# Reading the interface between a minibinder and a DUF4926 protein

The target is a DUF4926 domain-containing protein from Cyanophyceae, the cyanobacteria. The sequence used here may be a single domain of it.

Target sequence: MTKLYQEVSLNCDFPEYNLKKGDLAILVDTVPHPTRGEEGYVLEIFDAEGESIDVVIVPKSAIVTEKKEVSRLG

Starting minibinder, 90 residues: NPSPAEIVEMREKIVAILMPKVVEVIRLVDKIVSAKIKKGEITEKDIRALIEKLKSMLHKEYPHFENYINALLDVLLRTLLRKLRKKLAN

The two are predicted to dock like this:
């Protein structure tokens, strides 16, 4: 259901990962929560040269997956 | 004799310790292996063997969370193999 290898953006900060709201990442995988909490999204972080510099896991709700600029017109 | 509610509370306390530790392992392993990939110093067999060793170690420390640990380390494995394959294709 969730489309992997899409570009996503963060909707909150993660100072422990040196990431900020609005930062871009590639959604590379998902993992279940160990009990009943929110599903985890695995993000790959790239530098300006396109080199992979980190892999992090954030809650599903911490990213924006939809094309946003256009609820647009409607 | 713990009640059902006490069992759930104890499991959540373990999860609170487990999740940050496993994430820390994943980030550390990703950094180390990615550096070896860039240097051409590691093979697919090496990566797979490392992941299996990590699974074994974490299963021993957290014996009731094997499925979660396996899911996370399989994600790490897939990520590292994709990086290796990209390096070899380049």
């Amino acid at each position: 259901m969730t489309k992997l290898y899409q570009e996503v953006s963060l909707n909150c900060d993660f100072p422990e990962y040196n990431l900020k709201k609005g930062d871009l990442a590639i959604l590379v995988d998902t993992v279940p929560h160990p009990t009943r909490g929110e599903e985890g999204y695995v993000l790959e972080i790239f530098d300006a040269e396109g080199e992979s510099i980190d892999v992090v896991i954030v809650p599903k709700s911490a990213i924006v997956t939809e094309k946003k600029e256009v609820s647009r017109l409607g | 004799n713990p009640s059902p509610a006490e069992i759930v509370e104890m499991r959540e306390k373990i999860v609170a310790i487990l999740m940050p530790k496993v994430v820390e392992v994943i980030r550390l392993v990703d950094k180390i292996v990615s550096a070896k990939i860039k240097k051409g110093e590691i093979t697919e067999k090496d990566i797979r063997a490392l992941i299996e060793k990590l699974k074994s170690m974490l299963h021993k420390e957290y014996p009731h969370f094997e499925n979660y640990i396996n899911a996370l380390l399989d994600v790490l494995l897939r990520t590292l193999l994709r990086k290796l394959r990209k390096k070899l294709a380049n």

The site on the target centres on strands bearing hydrophobic side chains (V31, V42, V55, I57) and acidic ones (D29, E44, D54). It also takes in the target's helical E16 and Y17 and its loop from P32 to R36. The binder meets this surface mainly with helices 1 and 3.

All structures and binding effects described here are computed, and none has been measured. Each mutant is made from, and compared with, the best design so far, called the parent. Target residues are labelled as such, and all others belong to the binder.

1. Upon V75S, the complex is predicted to form far more readily. In helix 3, valine rests against target D29, V31 and V42. Serine gives up the hydrophobic contacts but hydrogen-bonds to target D29. A carboxylate is costly to cover with a nonpolar group, so the gain probably comes from giving it a small polar partner. This mutant becomes the parent.

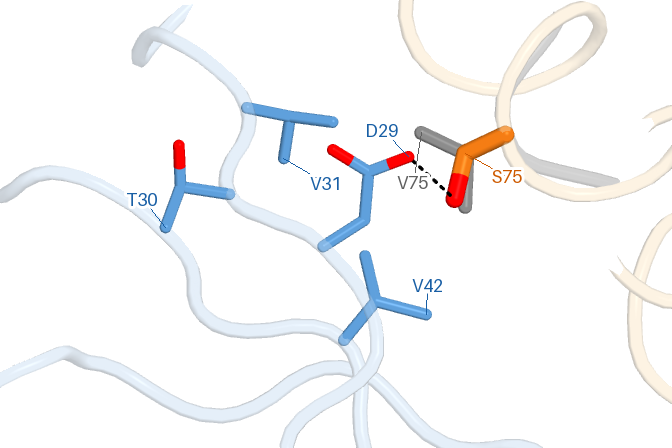
V75S beside target D29, T30, V31 and V42, with the old side chain gray, the new one orange and target residues blue. The close-ups each come from a single predicted structure, whose polar contacts are dashed; the text follows the consensus of the predictions, so the two can differ.

2. If we introduce K31H+F65H, we see much looser predicted binding. In the parent, K31 in helix 1 forms a salt bridge with target D54, and the loop residue F65 lies against target P34. The mutant has no reliable bound structure. Histidine is mostly uncharged and more polar than phenylalanine, so either edit could be responsible.

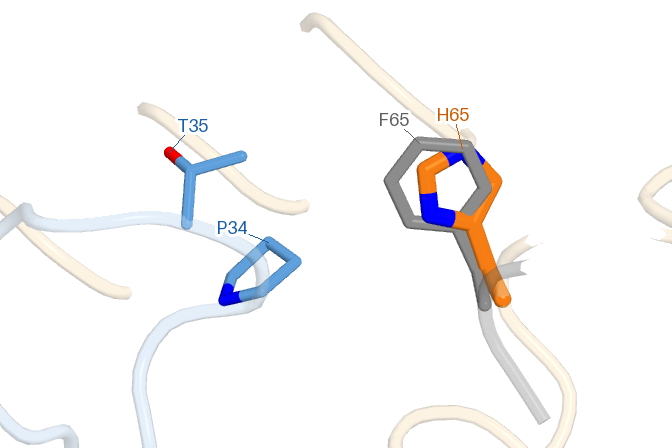
F65H, overlaid on the parent's pose, near target P34 and T35.

3. Following R27W, the modelled complex shows severely impaired binding. This helix 1 arginine does two jobs, leaning on target Y17 and pairing with target D54. With tryptophan, the binder cannot be placed with confidence. The rigid ring has no charge to offer and may also fit poorly.

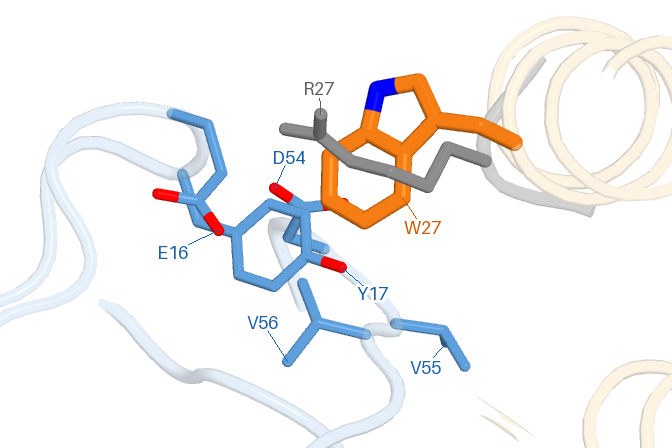
R27W, overlaid on the parent's pose, with target E16, Y17 and D54 to V56.

4. The K31Q mutant's predicted binding falls far short of the parent's. Glutamine stays polar but cannot make lysine's salt bridge to target D54, and no dependable pose emerges. Lost positive charge near an acidic surface is a plausible cause, though the bridge alone may not explain so large a drop.

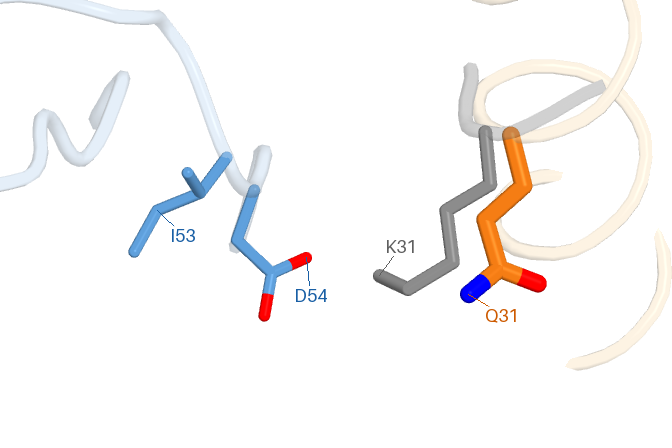
K31Q, overlaid on the parent's pose, near target I53 and D54.

5. With I26M+R27K in place, computed binding is much weaker than the parent's. I26 in helix 1 normally touches target I57, while R27 engages target Y17 and D54. Both edits look conservative, yet the binder's placement becomes uncertain. Side-chain shape may matter here as well as charge, but the two effects cannot be separated.

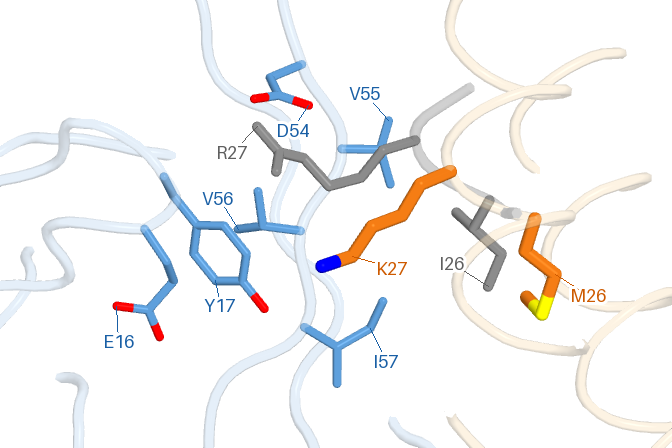
I26M+R27K, overlaid on the parent's pose, with target E16, Y17 and D54 to I57.

6. Against the parent, A71W+S75N loses heavily on predicted affinity. In helix 3, A71 sits against target P32 and S75 bonds to target D29. Both replacements are larger, so crowding is a reasonable guess, although there is no trustworthy structure to check it against.

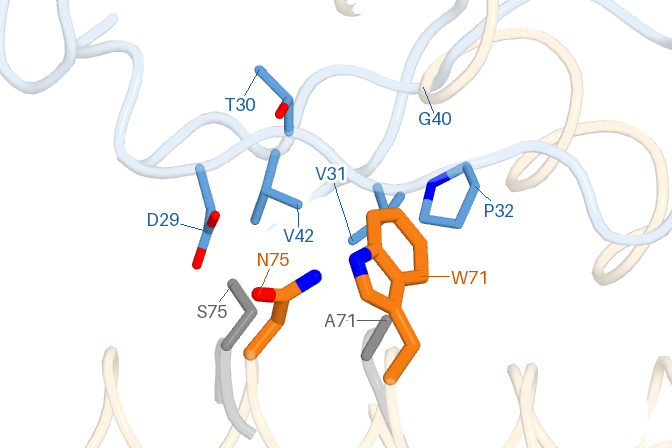
A71W+S75N, overlaid on the parent's pose, with target D29 to P32, G40 and V42.

7. Upon K83L, the complex is expected to form far less readily. The helix 3 lysine makes a salt bridge with target E44 and a hydrogen bond to target S52. Leucine can make neither, and the mutant finds no convincing pose. This patch appears to need a polar partner.

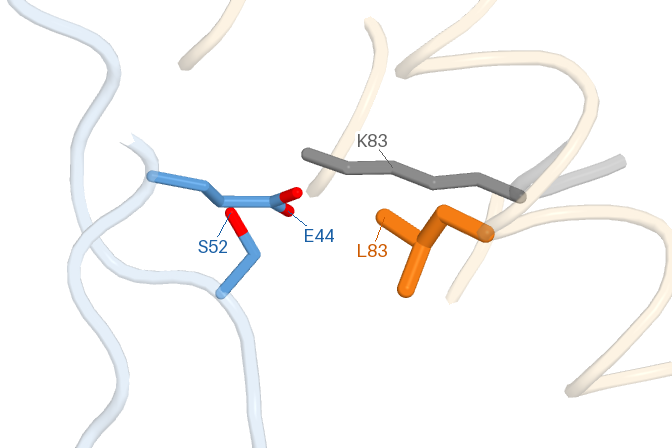
K83L beside target E44 and S52.

8. If we introduce R78H, predicted binding becomes much looser. R78 reaches from helix 3 to form a salt bridge with target D29, the same acid that S75 engages. The mutant's binding geometry is unresolved, but histidine is probably too short and too weakly charged to stand in.

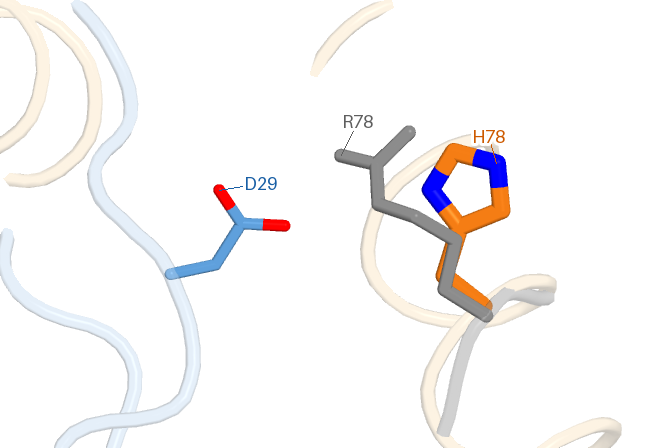
R78H, overlaid on the parent's pose, near target D29.

9. Following M19K, the complex shows greatly impaired binding in the prediction. Methionine in helix 1 nestles against target H33 and P34, whereas the lysine mutant has no well-defined position on the target. The side chains are similar in length, which suggests that a charged tip suits this contact poorly.

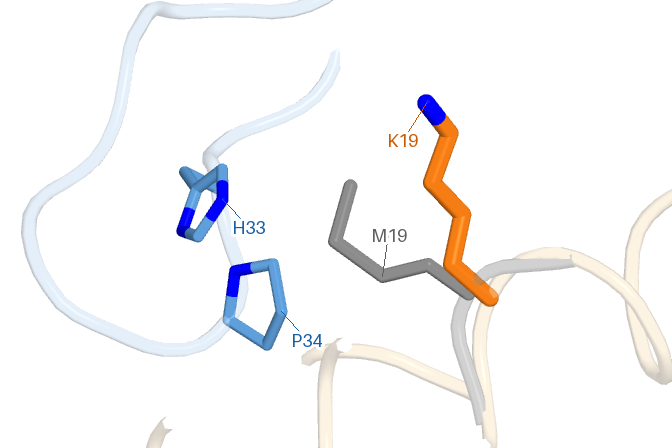
M19K, overlaid on the parent's pose, near target H33 and P34.

10. The L72M+K83N mutant's modelled binding badly underperforms the parent's. L72 in helix 3 contacts target V31 and I57, and K83 engages target E44 and S52. Methionine may fit awkwardly, or asparagine may be too short to reach lysine's partners. With two edits and no reliable pose, the cause stays open.

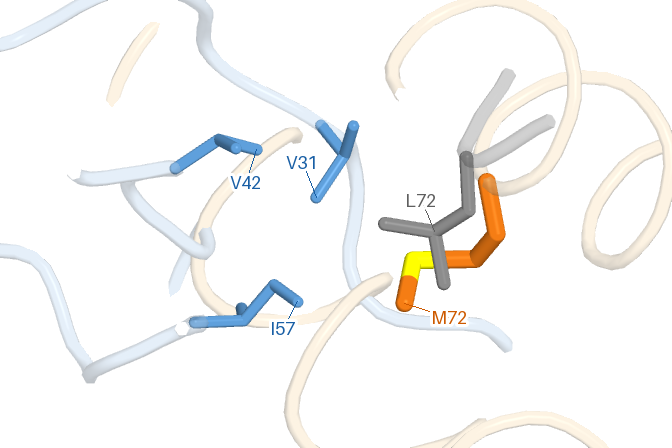
L72M, overlaid on the parent's pose, with target V31, V42 and I57.

11. With M19H in place, predicted binding is weaker than the parent's. Histidine loses methionine's packing against target H33 and P34 and only grazes target I57. Together with M19K, this suggests that the target loop prefers a flexible, nonpolar neighbour.

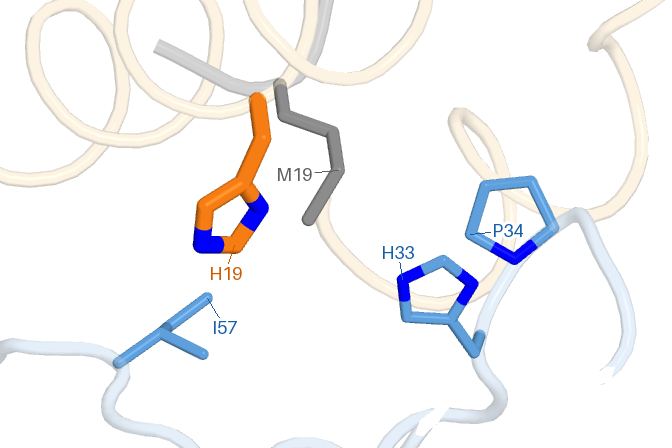
M19H with target H33, P34 and I57.

12. Against the parent, R78M loses by a wide margin on computed affinity. Methionine keeps much of arginine's length but cannot form the salt bridge to target D29, and the bound arrangement is again uncertain. Both replacements at this position point to a need for a long, positively charged side chain.

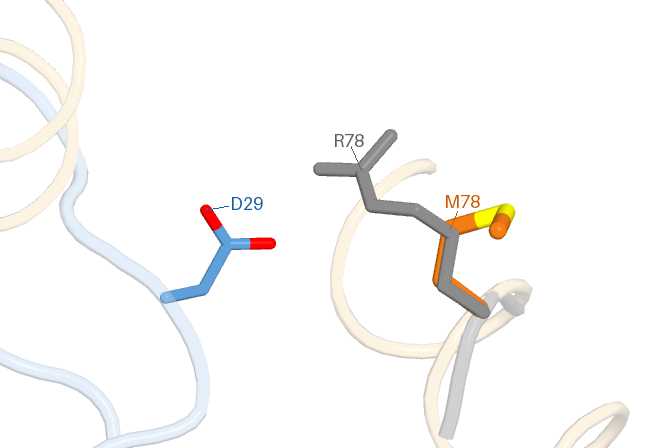
R78M, overlaid on the parent's pose, near target D29.

13. Upon V15A, the complex is predicted to form more readily. Valine and alanine both pack against target P34 from helix 1, so the contacts do not explain the gain. Alanine favors helices and may fit more easily beside the target loop. The edit joins V75S in the parent.

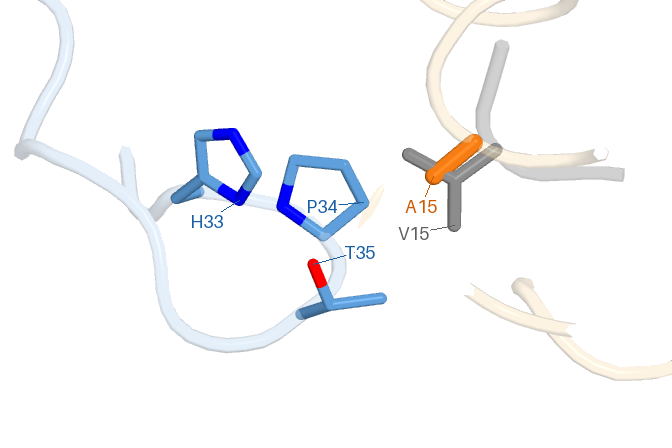
V15A beside target H33, P34 and T35.

14. If we introduce V8E, predicted binding holds steady. Valine, early in helix 1, only brushes target R36, while glutamate packs against it and forms a salt bridge. Ion pairs near solvent often gain little over their interactions with water, which may be the case here. The parent is unchanged.

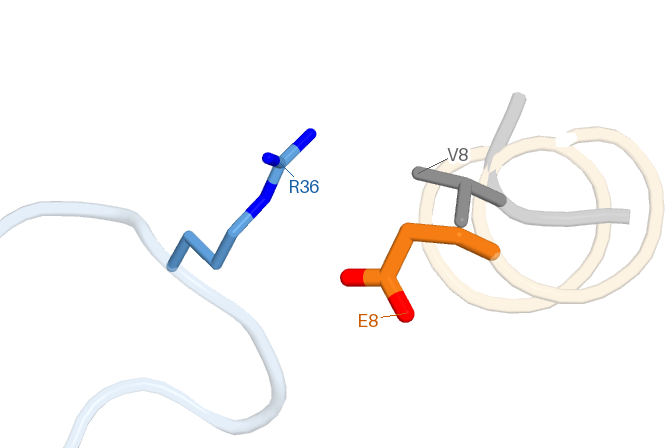
V8E beside target R36.

15. Following V8E+L72A, the modelled complex shows improved binding. E8 again pairs with target R36, and A72 retains only a trace of leucine's contact with target V31 and I57. Elsewhere, V23 and R27 gain packing against target V56, and I26 against target I57. Because V8E alone changes little in the same parent, the gain seems to need L72A, alone or together with E8. Removing bulk may let helix 1 settle against the target strand. Both edits are carried forward.

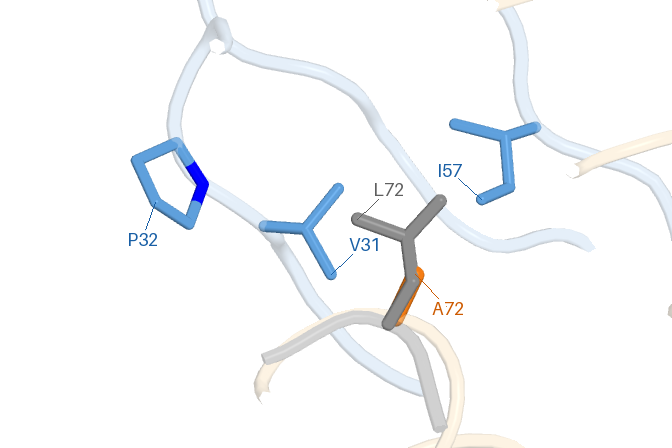
L72A with target V31, P32 and I57.

16. The E8Q mutant's predicted binding parallels the parent's. Glutamine gives up the salt bridge and merely skims target T35 and R36. This agrees with mutant 14 in suggesting that the ion pair contributes little. The parent keeps E8.

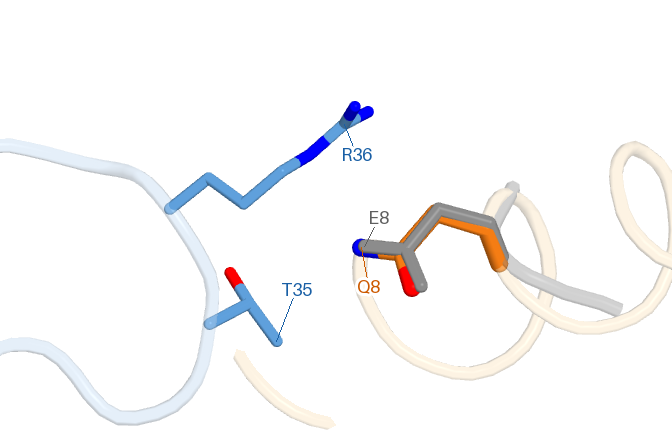
E8Q near target T35 and R36.

17. With R11K+R27P in place, binding is expected to be weaker than the parent's. In helix 1, R11 rests on target T35, which lysine scarcely reaches. R27 bonds to the backbone of target E16, lies against target Y17 and V56, and pairs with target D54, whereas proline makes only glancing contacts. V23 and I26 also lose packing, though Y68 gains contact with target P32. Proline disrupts helices and is the likelier cause, but neither edit is tested alone.

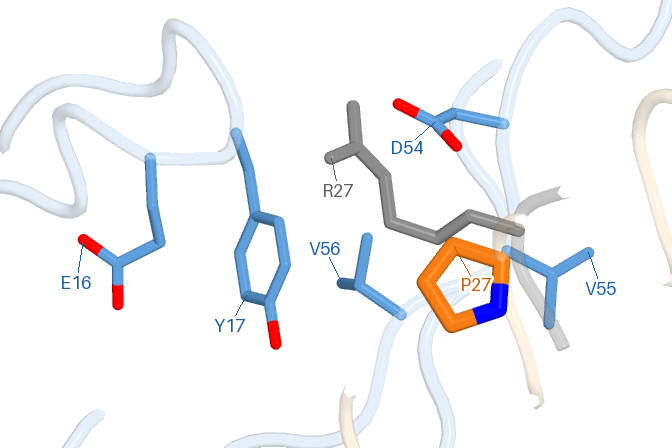
R27P with target E16, Y17 and D54 to V56.

18. Against the parent, K83Q ties on predicted affinity. Glutamine trades the salt bridge to target E44 for a hydrogen bond and keeps the bond to target S52. Set beside K83L, this suggests that hydrogen bonding matters more here than charge. The bridge from K31 to target D54 also disappears at no net cost, so its loss is an incomplete explanation for mutant 4. The parent keeps K83.

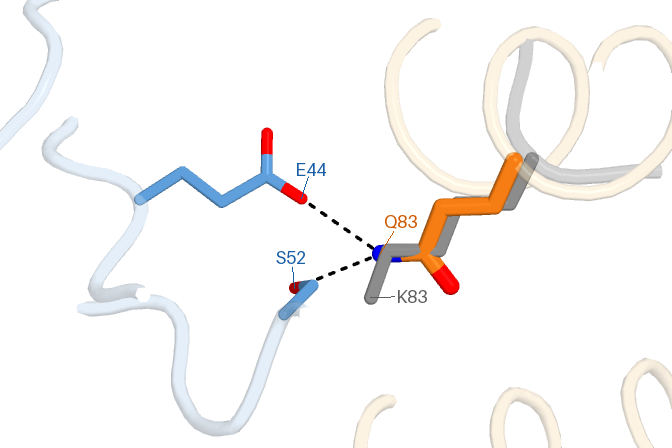
K83Q beside target E44 and S52.

19. Upon R11I+D30M, the complex is predicted to form about as readily as before. Isoleucine loses most of R11's contact with target T35. D30 in helix 1 touches target V55 but lies near the like-charged target D54, and methionine removes that repulsion while packing against target S52, D54 and V55. S75 gains contact with target V42, and K83 engages target S52 more fully. However, K31 and K38 lose their bridges to target D54 and E51, and R82 leaves target Y5. The gains and losses may cancel, and neither edit is kept.

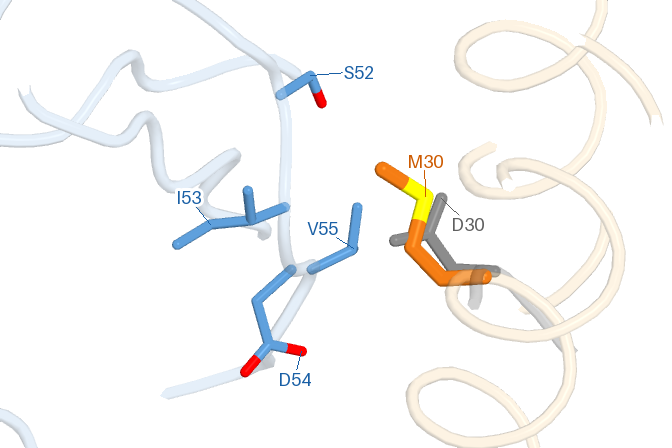
D30M beside target S52, I53, D54 and V55.

The best design in the series is mutant 15, which carries V8E+V15A+L72A+V75S. Its interface is modelled with confidence, and it is predicted to bind far better than the starting design.

Final sequence: NPSPAEIEEMREKIAAILMPKVVEVIRLVDKIVSAKIKKGEITEKDIRALIEKLKSMLHKEYPHFENYINAALDSLLRTLLRKLRKKLAN

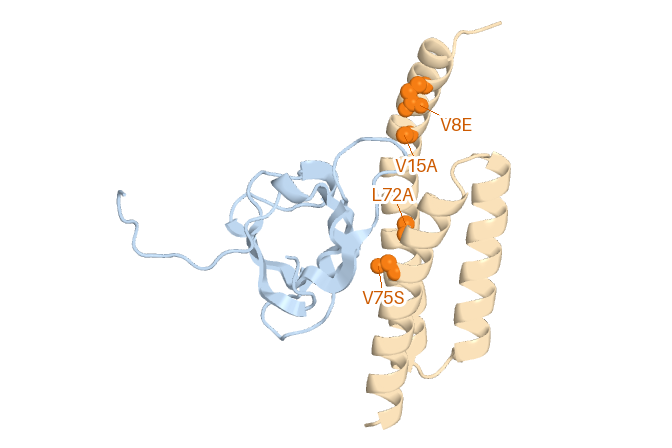
The whole final complex, with the target pale blue, the binder pale orange and the side chains changed from the start as orange spheres.

Against this target, the predictions favor small side chains at several packing positions and long polar ones reaching toward the acids. On helix 3, they favor serine at 75 and arginine at 78, both facing target D29, and a long hydrogen-bond donor, lysine or glutamine, at 83 for target E44 and S52. Alanine is favored at 72, at least alongside E8. Keeping position 71 small looks prudent, although it is only changed as part of a pair.

On helix 1, the predictions favor alanine at 15 and methionine at 19 against the target loop around P34, arginine at 27 for target Y17 and D54, and lysine at 31. Position 8 is tolerant, and positions 11 and 30 accept at least one joint change. The predictions argue against replacing R27, K31 or R78, putting lysine or histidine at 19, or placing leucine at 83. They also caution against judging an edit by its own contacts, since a new salt bridge can add nothing and a smaller side chain can accompany a better fit elsewhere.